# Fitting a nanobody to the helical face of an HPr domain protein

This site poses a problem of mixed chemistry. Its helices expose methionine, leucine and valine side chains next to lysine, glutamate and a loop with polar groups of its own. A binder has to cover the greasy surface without stranding polar atoms that were previously satisfied by water.

The target is an HPr domain-containing protein from Bacillaceae, and the sequence used may be just one domain of it. All structures and outcomes here are computed rather than measured, so read every effect on binding as a prediction.

Target sequence: MKEIMSANVIILNKFNMKKMLEIYQTAKQFKGSTYLYCRHRAVDAENLPKLVSFLLTLESGSMVKIIAEGEDVSKHLDGIQSICTSDISLMQKSKKHFLNTSETFQI

Starting nanobody, 117 residues: QVQLVESGGGLVQSGDSLRLSCTASGRTFSIDVMGWYRQAPGKRRELVADILDWGYTAYADSVKGRFTISRDNTKDTVYLQMNSLKPEDTAVYYCNAYTLADLAEYWGKGTQVTVSS

Predicted starting complex, target first:
Amino acid sequence: MKEIMSANVIILNKFNMKKMLEIYQTAKQFKGSTYLYCRHRAVDAENLPKLVSFLLTLESGSMVKIIAEGEDVSKHLDGIQSICTSDISLMQKSKKHFLNTSETFQI
Amino acid sequence: QVQLVESGGGLVQSGDSLRLSCTASGRTFSIDVMGWYRQAPGKRRELVADILDWGYTAYADSVKGRFTISRDNTKDTVYLQMNSLKPEDTAVYYCNAYTLADLAEYWGKGTQVTVSS
């Protein structure tokens, strides 16, 4: 079943490059898509050069919205929280929304 | 497995410069991240600077504009040029390396940097 969830976080500290790569790897292994949004900028977490550039420009106090679509989105967002625990506020997750997959509905 | 060997630490006066280097050895493919952390007595280890194998860099706010990280991928060596040193920069500096393929992180033994006023 395909799910959609967003989460808002406040950036507390700058990320080191290890954490940026771990976010990338988590998004790459996730069965779905992961997007990060700040102000008017958005990035696909599976695009490593753009993800790093996006994260490098974040300042302390910035609000970032993470949008996950796929399987087990709440668990996926928890994984990202775990990577970034000291560098972000606790995620404020949205309600989970459900999308039927191709076997029931057409998107 | 990767071994990291630091050099270049020492005792200097406020305003001086030092250059740290760290060479990775052992059987490995590319190292995705190399960097420097520091730990002053009674404080947590903190990031100073790190660098991706394709050249992206990040710095702690306290060192930005004074320190420059660079790496030579042909030698698996990372450098930290530390200019305009302050007593607050006194710490043990640790080399760090990270390989994404193995999700493995490596640390050097550290090198002492002491800045007197």
């Amino acid at each position: 079943m395909k799910e959609i969830m967003s989460a808002n976080v406040i950036i507390l500290n700058k990320f080191n490059m290890k954490k940026m790569l771990e976010i990338y790897q988590t998004a790459k292994q996730f069965k779905g898509s992961t997007y990060l949004y700040c102000r008017h900028r958005a990035v696909d977490a599976e695009n490593l050069p753009k993800l790093v550039s996006f994260l490098l420009t974040l300042e302390s106090g910035s609000m970032v919205k993470i949008i996950a679509e796929g399987e087990d989105v709440s668990k996926h967002l928890d994984g990202i929280q775990s990577i970034c625990t000291s560098d972000i506020s606790l995620m404020q997750k949205s309600k989970k929304h459900f999308l039927n997959t191709s076997e029931t509905f057409q998107i | 497995q990767v071994q990291l060997v630091e050099s270049g630490g020492g005792l200097v006066q406020s305003g001086d410069s030092l250059r740290l280097s760290c060479t990775a050895s052992g059987r490995t493919f590319s190292i995705d991240v190399m960097g420097w952390y520091r730990q002053a007595p009674g404080k947590r280890r903190e990031l100073v600077a790190d660098i991706l194998d394709w050249g992206y860099t990040a710095y702690a706010d306290s060192v930005k504009g004074r320190f420059t990280i660079s790496r030579d991928n042909t030698k698996d060596t990372v450098y930290l040029q530390m200019n305009s040193l302050k007593p607050e920069d006194t710490a043990v500096y640790y080399c760090n390396a990270y390989t994404l393929a193995d999700l493995a992180e490596y640390w050097g033994k550290g090198t002492q940097v002491t800045v007197s006023s």

Numbering runs sequentially along each chain, not by an antibody scheme. On the target, the site comprises the Lys14 to Asn16 loop, a helical stretch from Met17 to Gln25, and another from Leu48 to Leu56. Each trial mutates the nanobody and is compared with the baseline, meaning the best design so far.

## Trial 1: L52W

L52W scores far below the starting design. Leu52, in CDR2, rests against the target's Met17, Leu21 and Val52, linking both helical stretches. With tryptophan there, no reliable binding pose emerges. The likely explanation is that a rigid double ring is too bulky for the space, however hydrophobic it is. Leucine stays.

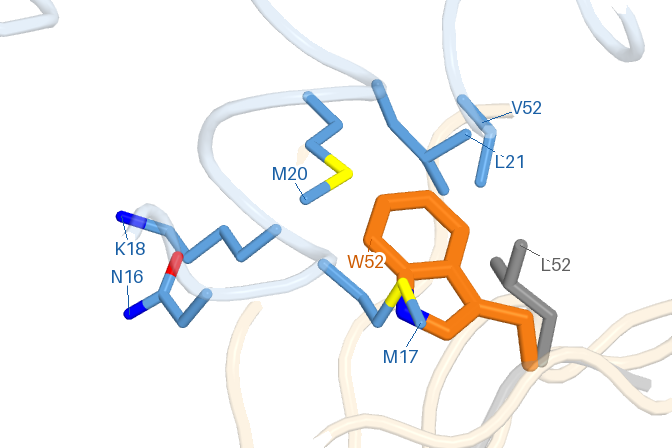
L52W overlaid on the baseline pose near Met17, Leu21 and Val52, with the old side chain in gray, the new one in orange and target residues in blue. Only one of the repeated predictions is pictured each time, with dashes for its possible hydrogen bonds; a bond that most other predictions lack is treated as absent in the text.

## Trial 2: Y59P

Y59P is predicted to destabilize the complex. Tyr59 of CDR2 has no consistent contact with the target, yet the proline variant cannot be placed with confidence. Lost contacts don't explain this. Proline removes a backbone NH and restricts the chain, so it may distort the strand supporting CDR2. The mutation is dropped.

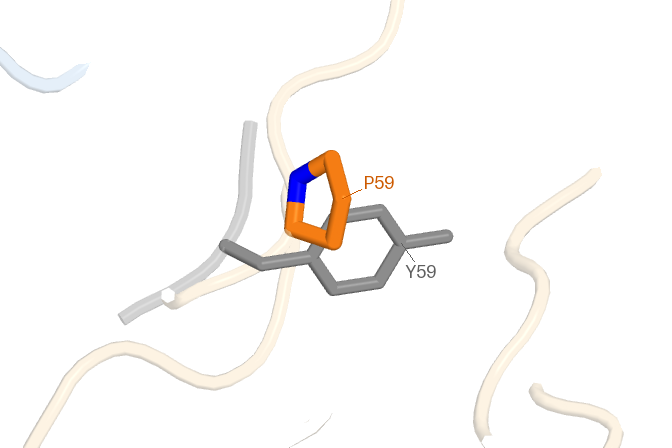
Y59P, with no target residue close enough to be drawn.

## Trial 3: A58N

A58N scores above the baseline. Ala58, also in CDR2, only grazes the target's Met17 and Leu56. Asparagine reaches farther, lying against Leu56 and hydrogen bonding to the backbone of the target's Phe15. A small amide seems well suited to this boundary, where exposed loop backbone meets a hydrophobic side chain. Asn58 joins the baseline.

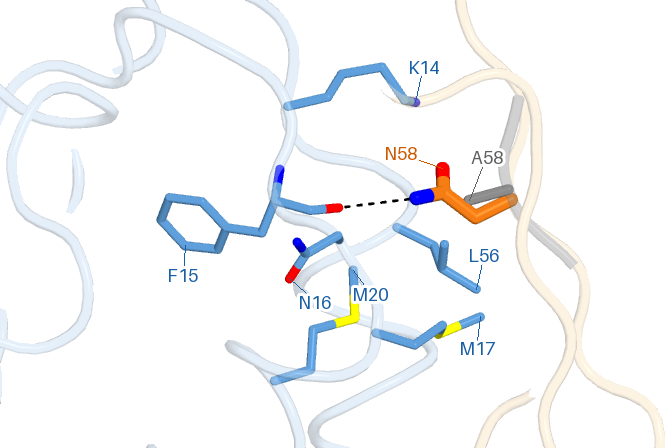
A58N beside the target's Phe15, Met17 and Leu56.

## Trial 4: V33A

Trimming CDR1 with V33A is predicted to stabilize the complex. Val33 presses against the target's Met17 and Leu21, whereas alanine just brushes them. The contacts alone don't account for the gain. One possibility is that the branched valine crowds this spot and that its removal lets neighboring residues settle. Ala33 is carried forward alongside Asn58.

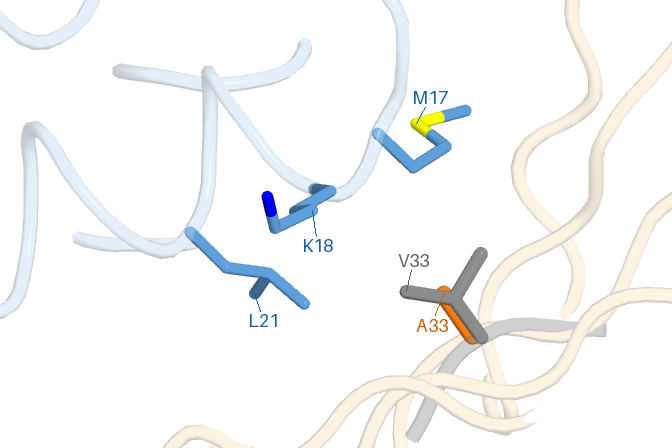
V33A near the target's Met17, Lys18 and Leu21.

## Trial 5: D50N

D50N falls far below the baseline. Asp50 in CDR2 sits against the target's Asn16 and Met17 and hydrogen bonds to the Met17 backbone. Asparagine is almost the same shape, but the model no longer finds a convincing pose. Met17 lies at the start of a helical stretch, where free backbone NH groups typically welcome a carboxylate. A neutral amide plausibly makes a poorer partner, and Asp50 stays.

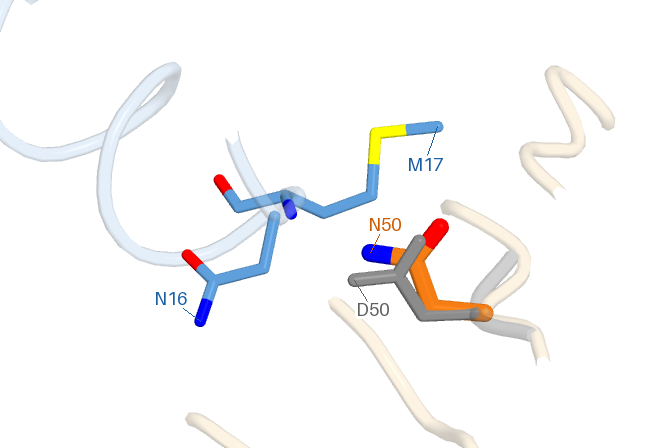
D50N overlaid on the baseline pose beside the target's Asn16 and Met17.

## Trial 6: D50H

D50H is predicted to destabilize the complex severely. In place of the aspartate's backbone hydrogen bond and close fit against Asn16 and Met17, there is again no dependable pose. Histidine can accept a hydrogen bond, but it is larger and lacks the negative charge. Together, the two substitutions suggest a need for a compact carboxylate, so the baseline keeps it.

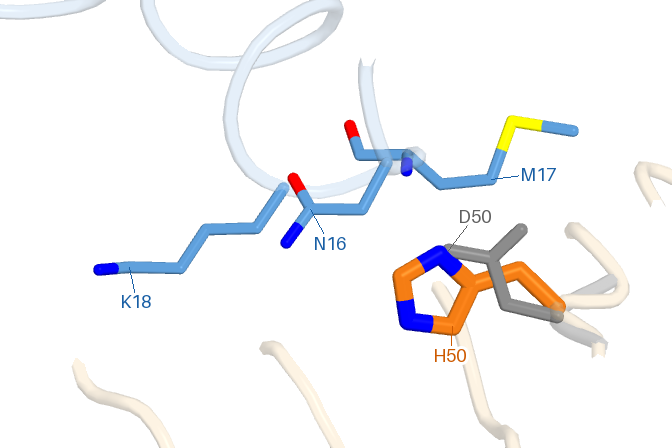
D50H overlaid on the baseline pose near the target's Asn16, Met17 and Lys18.

## Trial 7: Y98F

Y98F scores about level with the baseline. Tyr98 in CDR3 lies across the target's Lys18, Leu21 and Glu22 and hydrogen bonds to Glu22. Phenylalanine keeps all the packing but loses that bond, and a salt bridge from the nanobody's Glu105 to Lys18 also disappears. The ring appears to matter more than these polar links, perhaps because water can replace them. With nothing gained, Tyr98 remains.

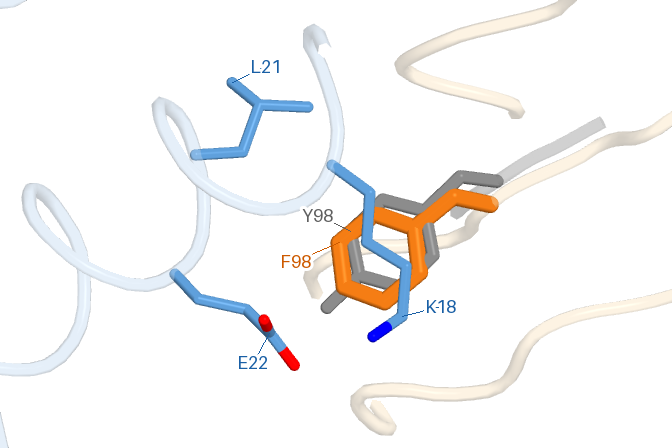
Y98F against the target's Lys18, Leu21 and Glu22.

## Trial 8: L52M

L52M leaves the predicted stability essentially unchanged. Methionine covers the same target residues as leucine, Met17, Leu21 and Val52, and the nanobody's Trp54 picks up a contact with Val52. A flexible hydrophobic chain of similar volume seems to fit where tryptophan does not. The extra contact brings no clear benefit, and leucine is retained.

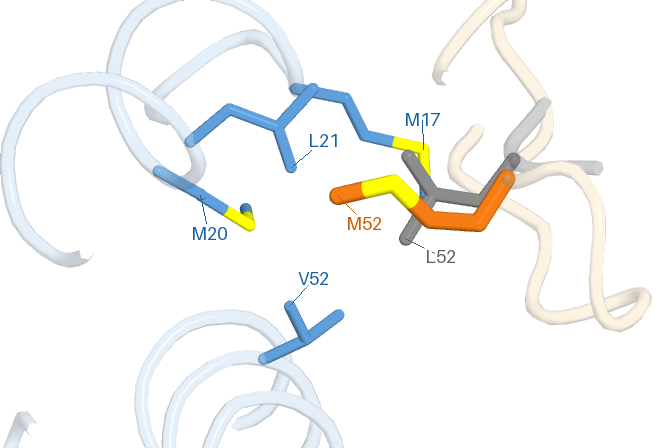
L52M among the target's Met17, Leu21 and Val52.

## Trial 9: Y56N

With Y56N, the design scores far below the baseline. The nanobody's Tyr56, in CDR2, leans on the target's Val52 and Ser53. Asparagine still touches Val52 and exchanges Ser53 for the target's Leu56, while over in CDR3, Leu100 loses contact with Gln25. The amide now faces hydrophobic side chains, so it probably gives up water without finding a polar partner. The mutation is discarded.

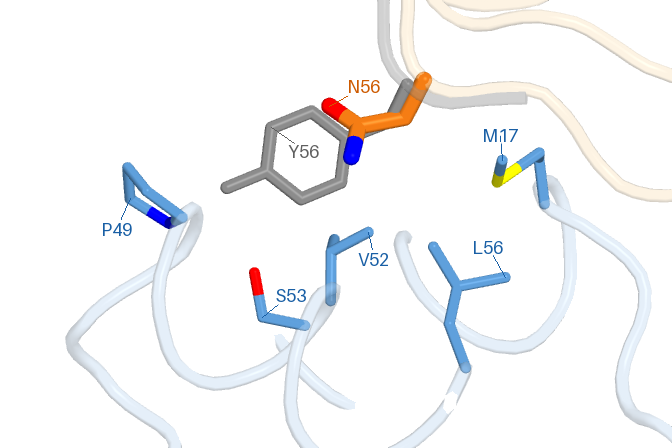
Y56N near the target's Val52, Ser53 and Leu56.

## Trial 10: L103T

L103T makes little difference to the prediction. Neither leucine nor threonine at this CDR3 position holds a lasting contact with the target. Swapping a greasy side chain for a smaller polar one presumably matters little because it lies outside the interface. Leu103 stays.

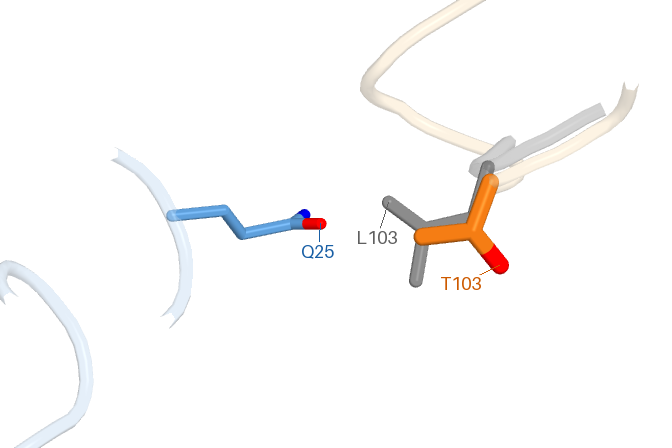
L103T with the target's Gln25.

## Trial 11: L100W

A large destabilization is predicted for L100W. Leu100 in CDR3 nestles against the target's Leu21, Tyr24 and Gln25. Tryptophan keeps the latter two but loses Leu21, and the nanobody's Tyr98 loses both its hydrogen bond and its packing with Glu22. The larger ring probably cannot sit as deeply and shifts the loop. Since Y98F gives up that hydrogen bond harmlessly, disrupted packing is the likelier cause. Leu100 is kept.

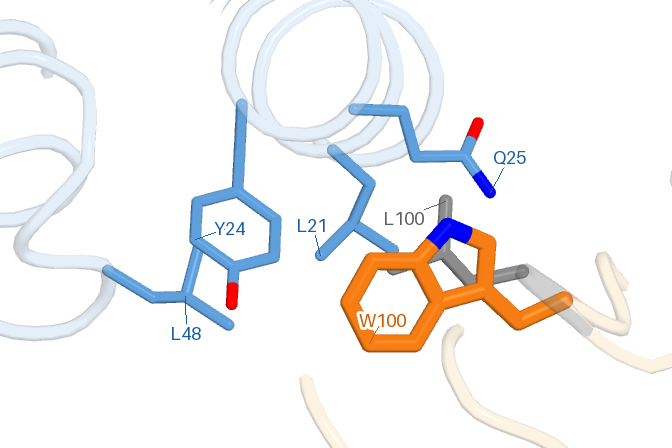
L100W near the target's Leu21, Tyr24 and Gln25.

## Trial 12: Y56V

Y56V scores above the baseline. Valine gives up the tyrosine's contacts with the target's Val52 and Ser53 and rests on Met17 instead, while the salt bridge between the nanobody's Glu105 and the target's Lys18 is lost. Asparagine is also smaller than tyrosine and fares much worse, so shrinking the side chain is not sufficient. The position seems to favor a compact nonpolar group. Val56 enters the baseline with Ala33 and Asn58.

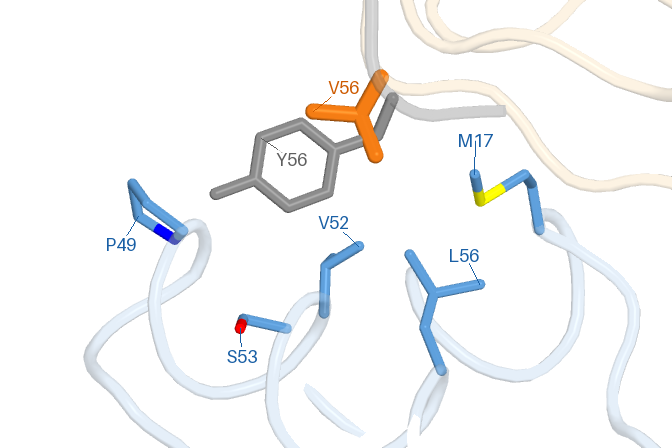
Y56V near the target's Met17, Val52 and Ser53.

## Trial 13: Y59R

Y59R comes out roughly even with the baseline. Tyr59 now skims the target's Lys14, and the arginine variant hydrogen bonds to that residue through backbone. The nanobody's Asp61 also gains a salt bridge to Lys14, but its Val56 loses contact with Met17. These changes may cancel, or each may be minor. Tolerance of arginine fits the idea that proline's problem is its backbone. Tyr59 remains.

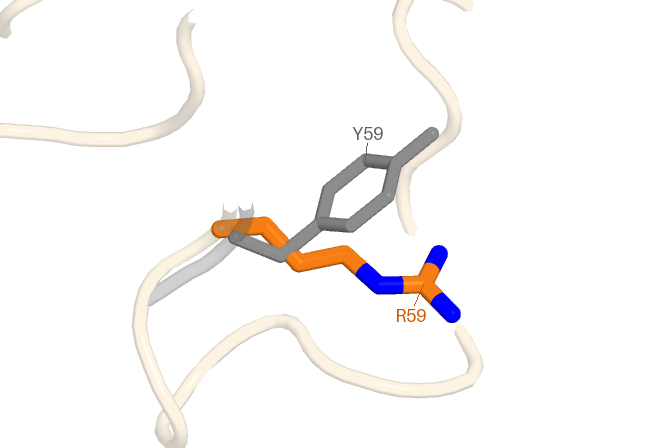
Y59R, with no target residue within drawing range.

## Trial 14: W54I

W54I is predicted to destabilize the complex substantially. Trp54 in CDR2 packs against the target's Leu48, while isoleucine makes no persistent contact with the target. Both are hydrophobic, so the difference is probably the reach and broad surface of the indole ring. Tryptophan stays.

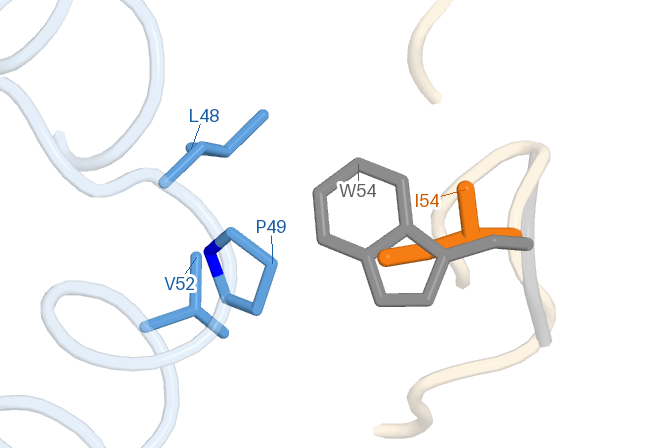
W54I near the target's Leu48, Pro49 and Val52.

## Trial 15: Y98D

Y98D scores far below the baseline. Of the tyrosine's contacts with the target's Lys18, Leu21 and Glu22, aspartate retains only Lys18, and the hydrogen bond is gone. It also brings a negative charge near Glu22, which may repel it. Set beside the tolerated phenylalanine, this points to the aromatic ring as the useful feature. Tyr98 is retained.

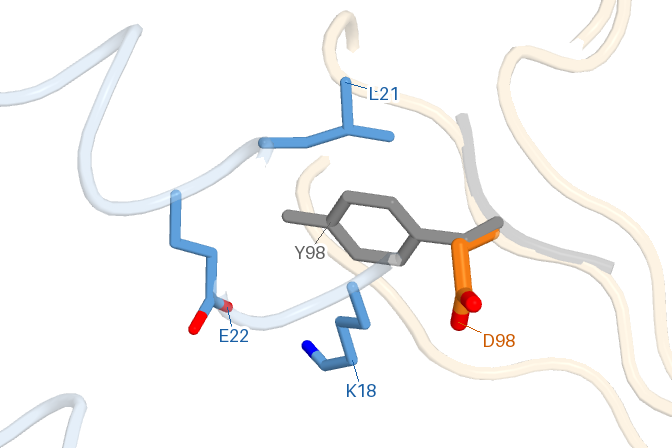
Y98D beside the target's Lys18, Leu21 and Glu22.

## Trial 16: L52E

L52E drops far below the baseline. Leucine's fit against the target's Met17, Leu21 and Val52 gives way to a complex with no trustworthy pose. Burying a carboxylate among nonpolar groups is costly, which probably explains why glutamate fares so differently from the similarly long methionine. Leu52 stays.

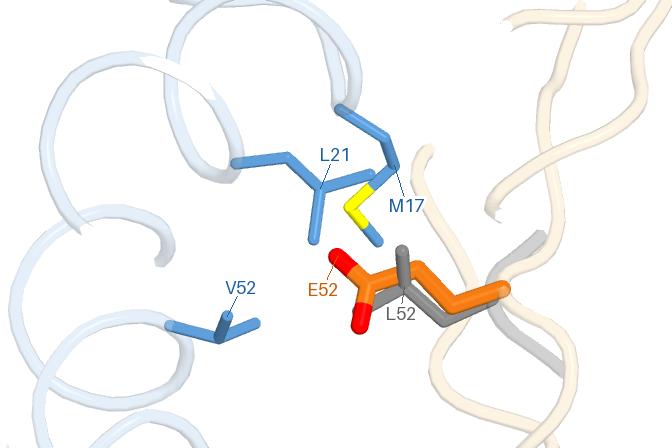
L52E overlaid on the baseline pose among the target's Met17, Leu21 and Val52.

## The resulting design

The best design overall is V33A/Y56V/A58N. It scores far above the starting nanobody, and its interface is predicted with confidence.

Final sequence: QVQLVESGGGLVQSGDSLRLSCTASGRTFSIDAMGWYRQAPGKRRELVADILDWGVTNYADSVKGRFTISRDNTKDTVYLQMNSLKPEDTAVYYCNAYTLADLAEYWGKGTQVTVSS

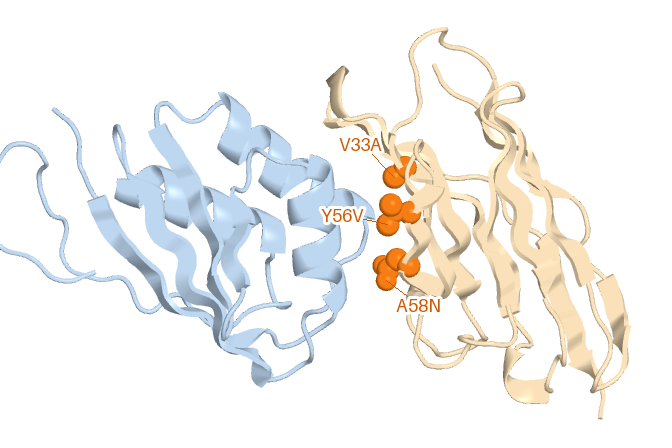
The whole final complex, with the target in pale blue, the nanobody in pale orange and the V33A/Y56V/A58N side chains as orange spheres.

## What this target wants from a binder

The predictions favor closely fitted hydrophobic cover over the target's Met17, Leu21 and Val52. On the nanobody, that means leucine or methionine at 52, a small alanine at 33 and a compact valine at 56. Leucine at 100 and an aromatic ring at 98 extend the cover along the helix around Leu21, while Trp54 supplies the reach to the target's Leu48.

The favored polar contacts are to the target's backbone, with Asp50 bonding to Met17 and Asn58 to Phe15. The framework residues Tyr37 and Leu47 also meet the target's Asn16, though neither is tested. By comparison, the hydrogen bond to Glu22 and the salt bridges to Lys14 and Lys18 come and go with little apparent consequence.

The predictions argue against tryptophan at nanobody positions 52 and 100, acidic side chains at 52 and 98, asparagine at 56, proline at 59, isoleucine at 54, and even a close mimic in place of Asp50. They favor matching each side chain's size and polarity to its own patch of the target over simply adding contacts.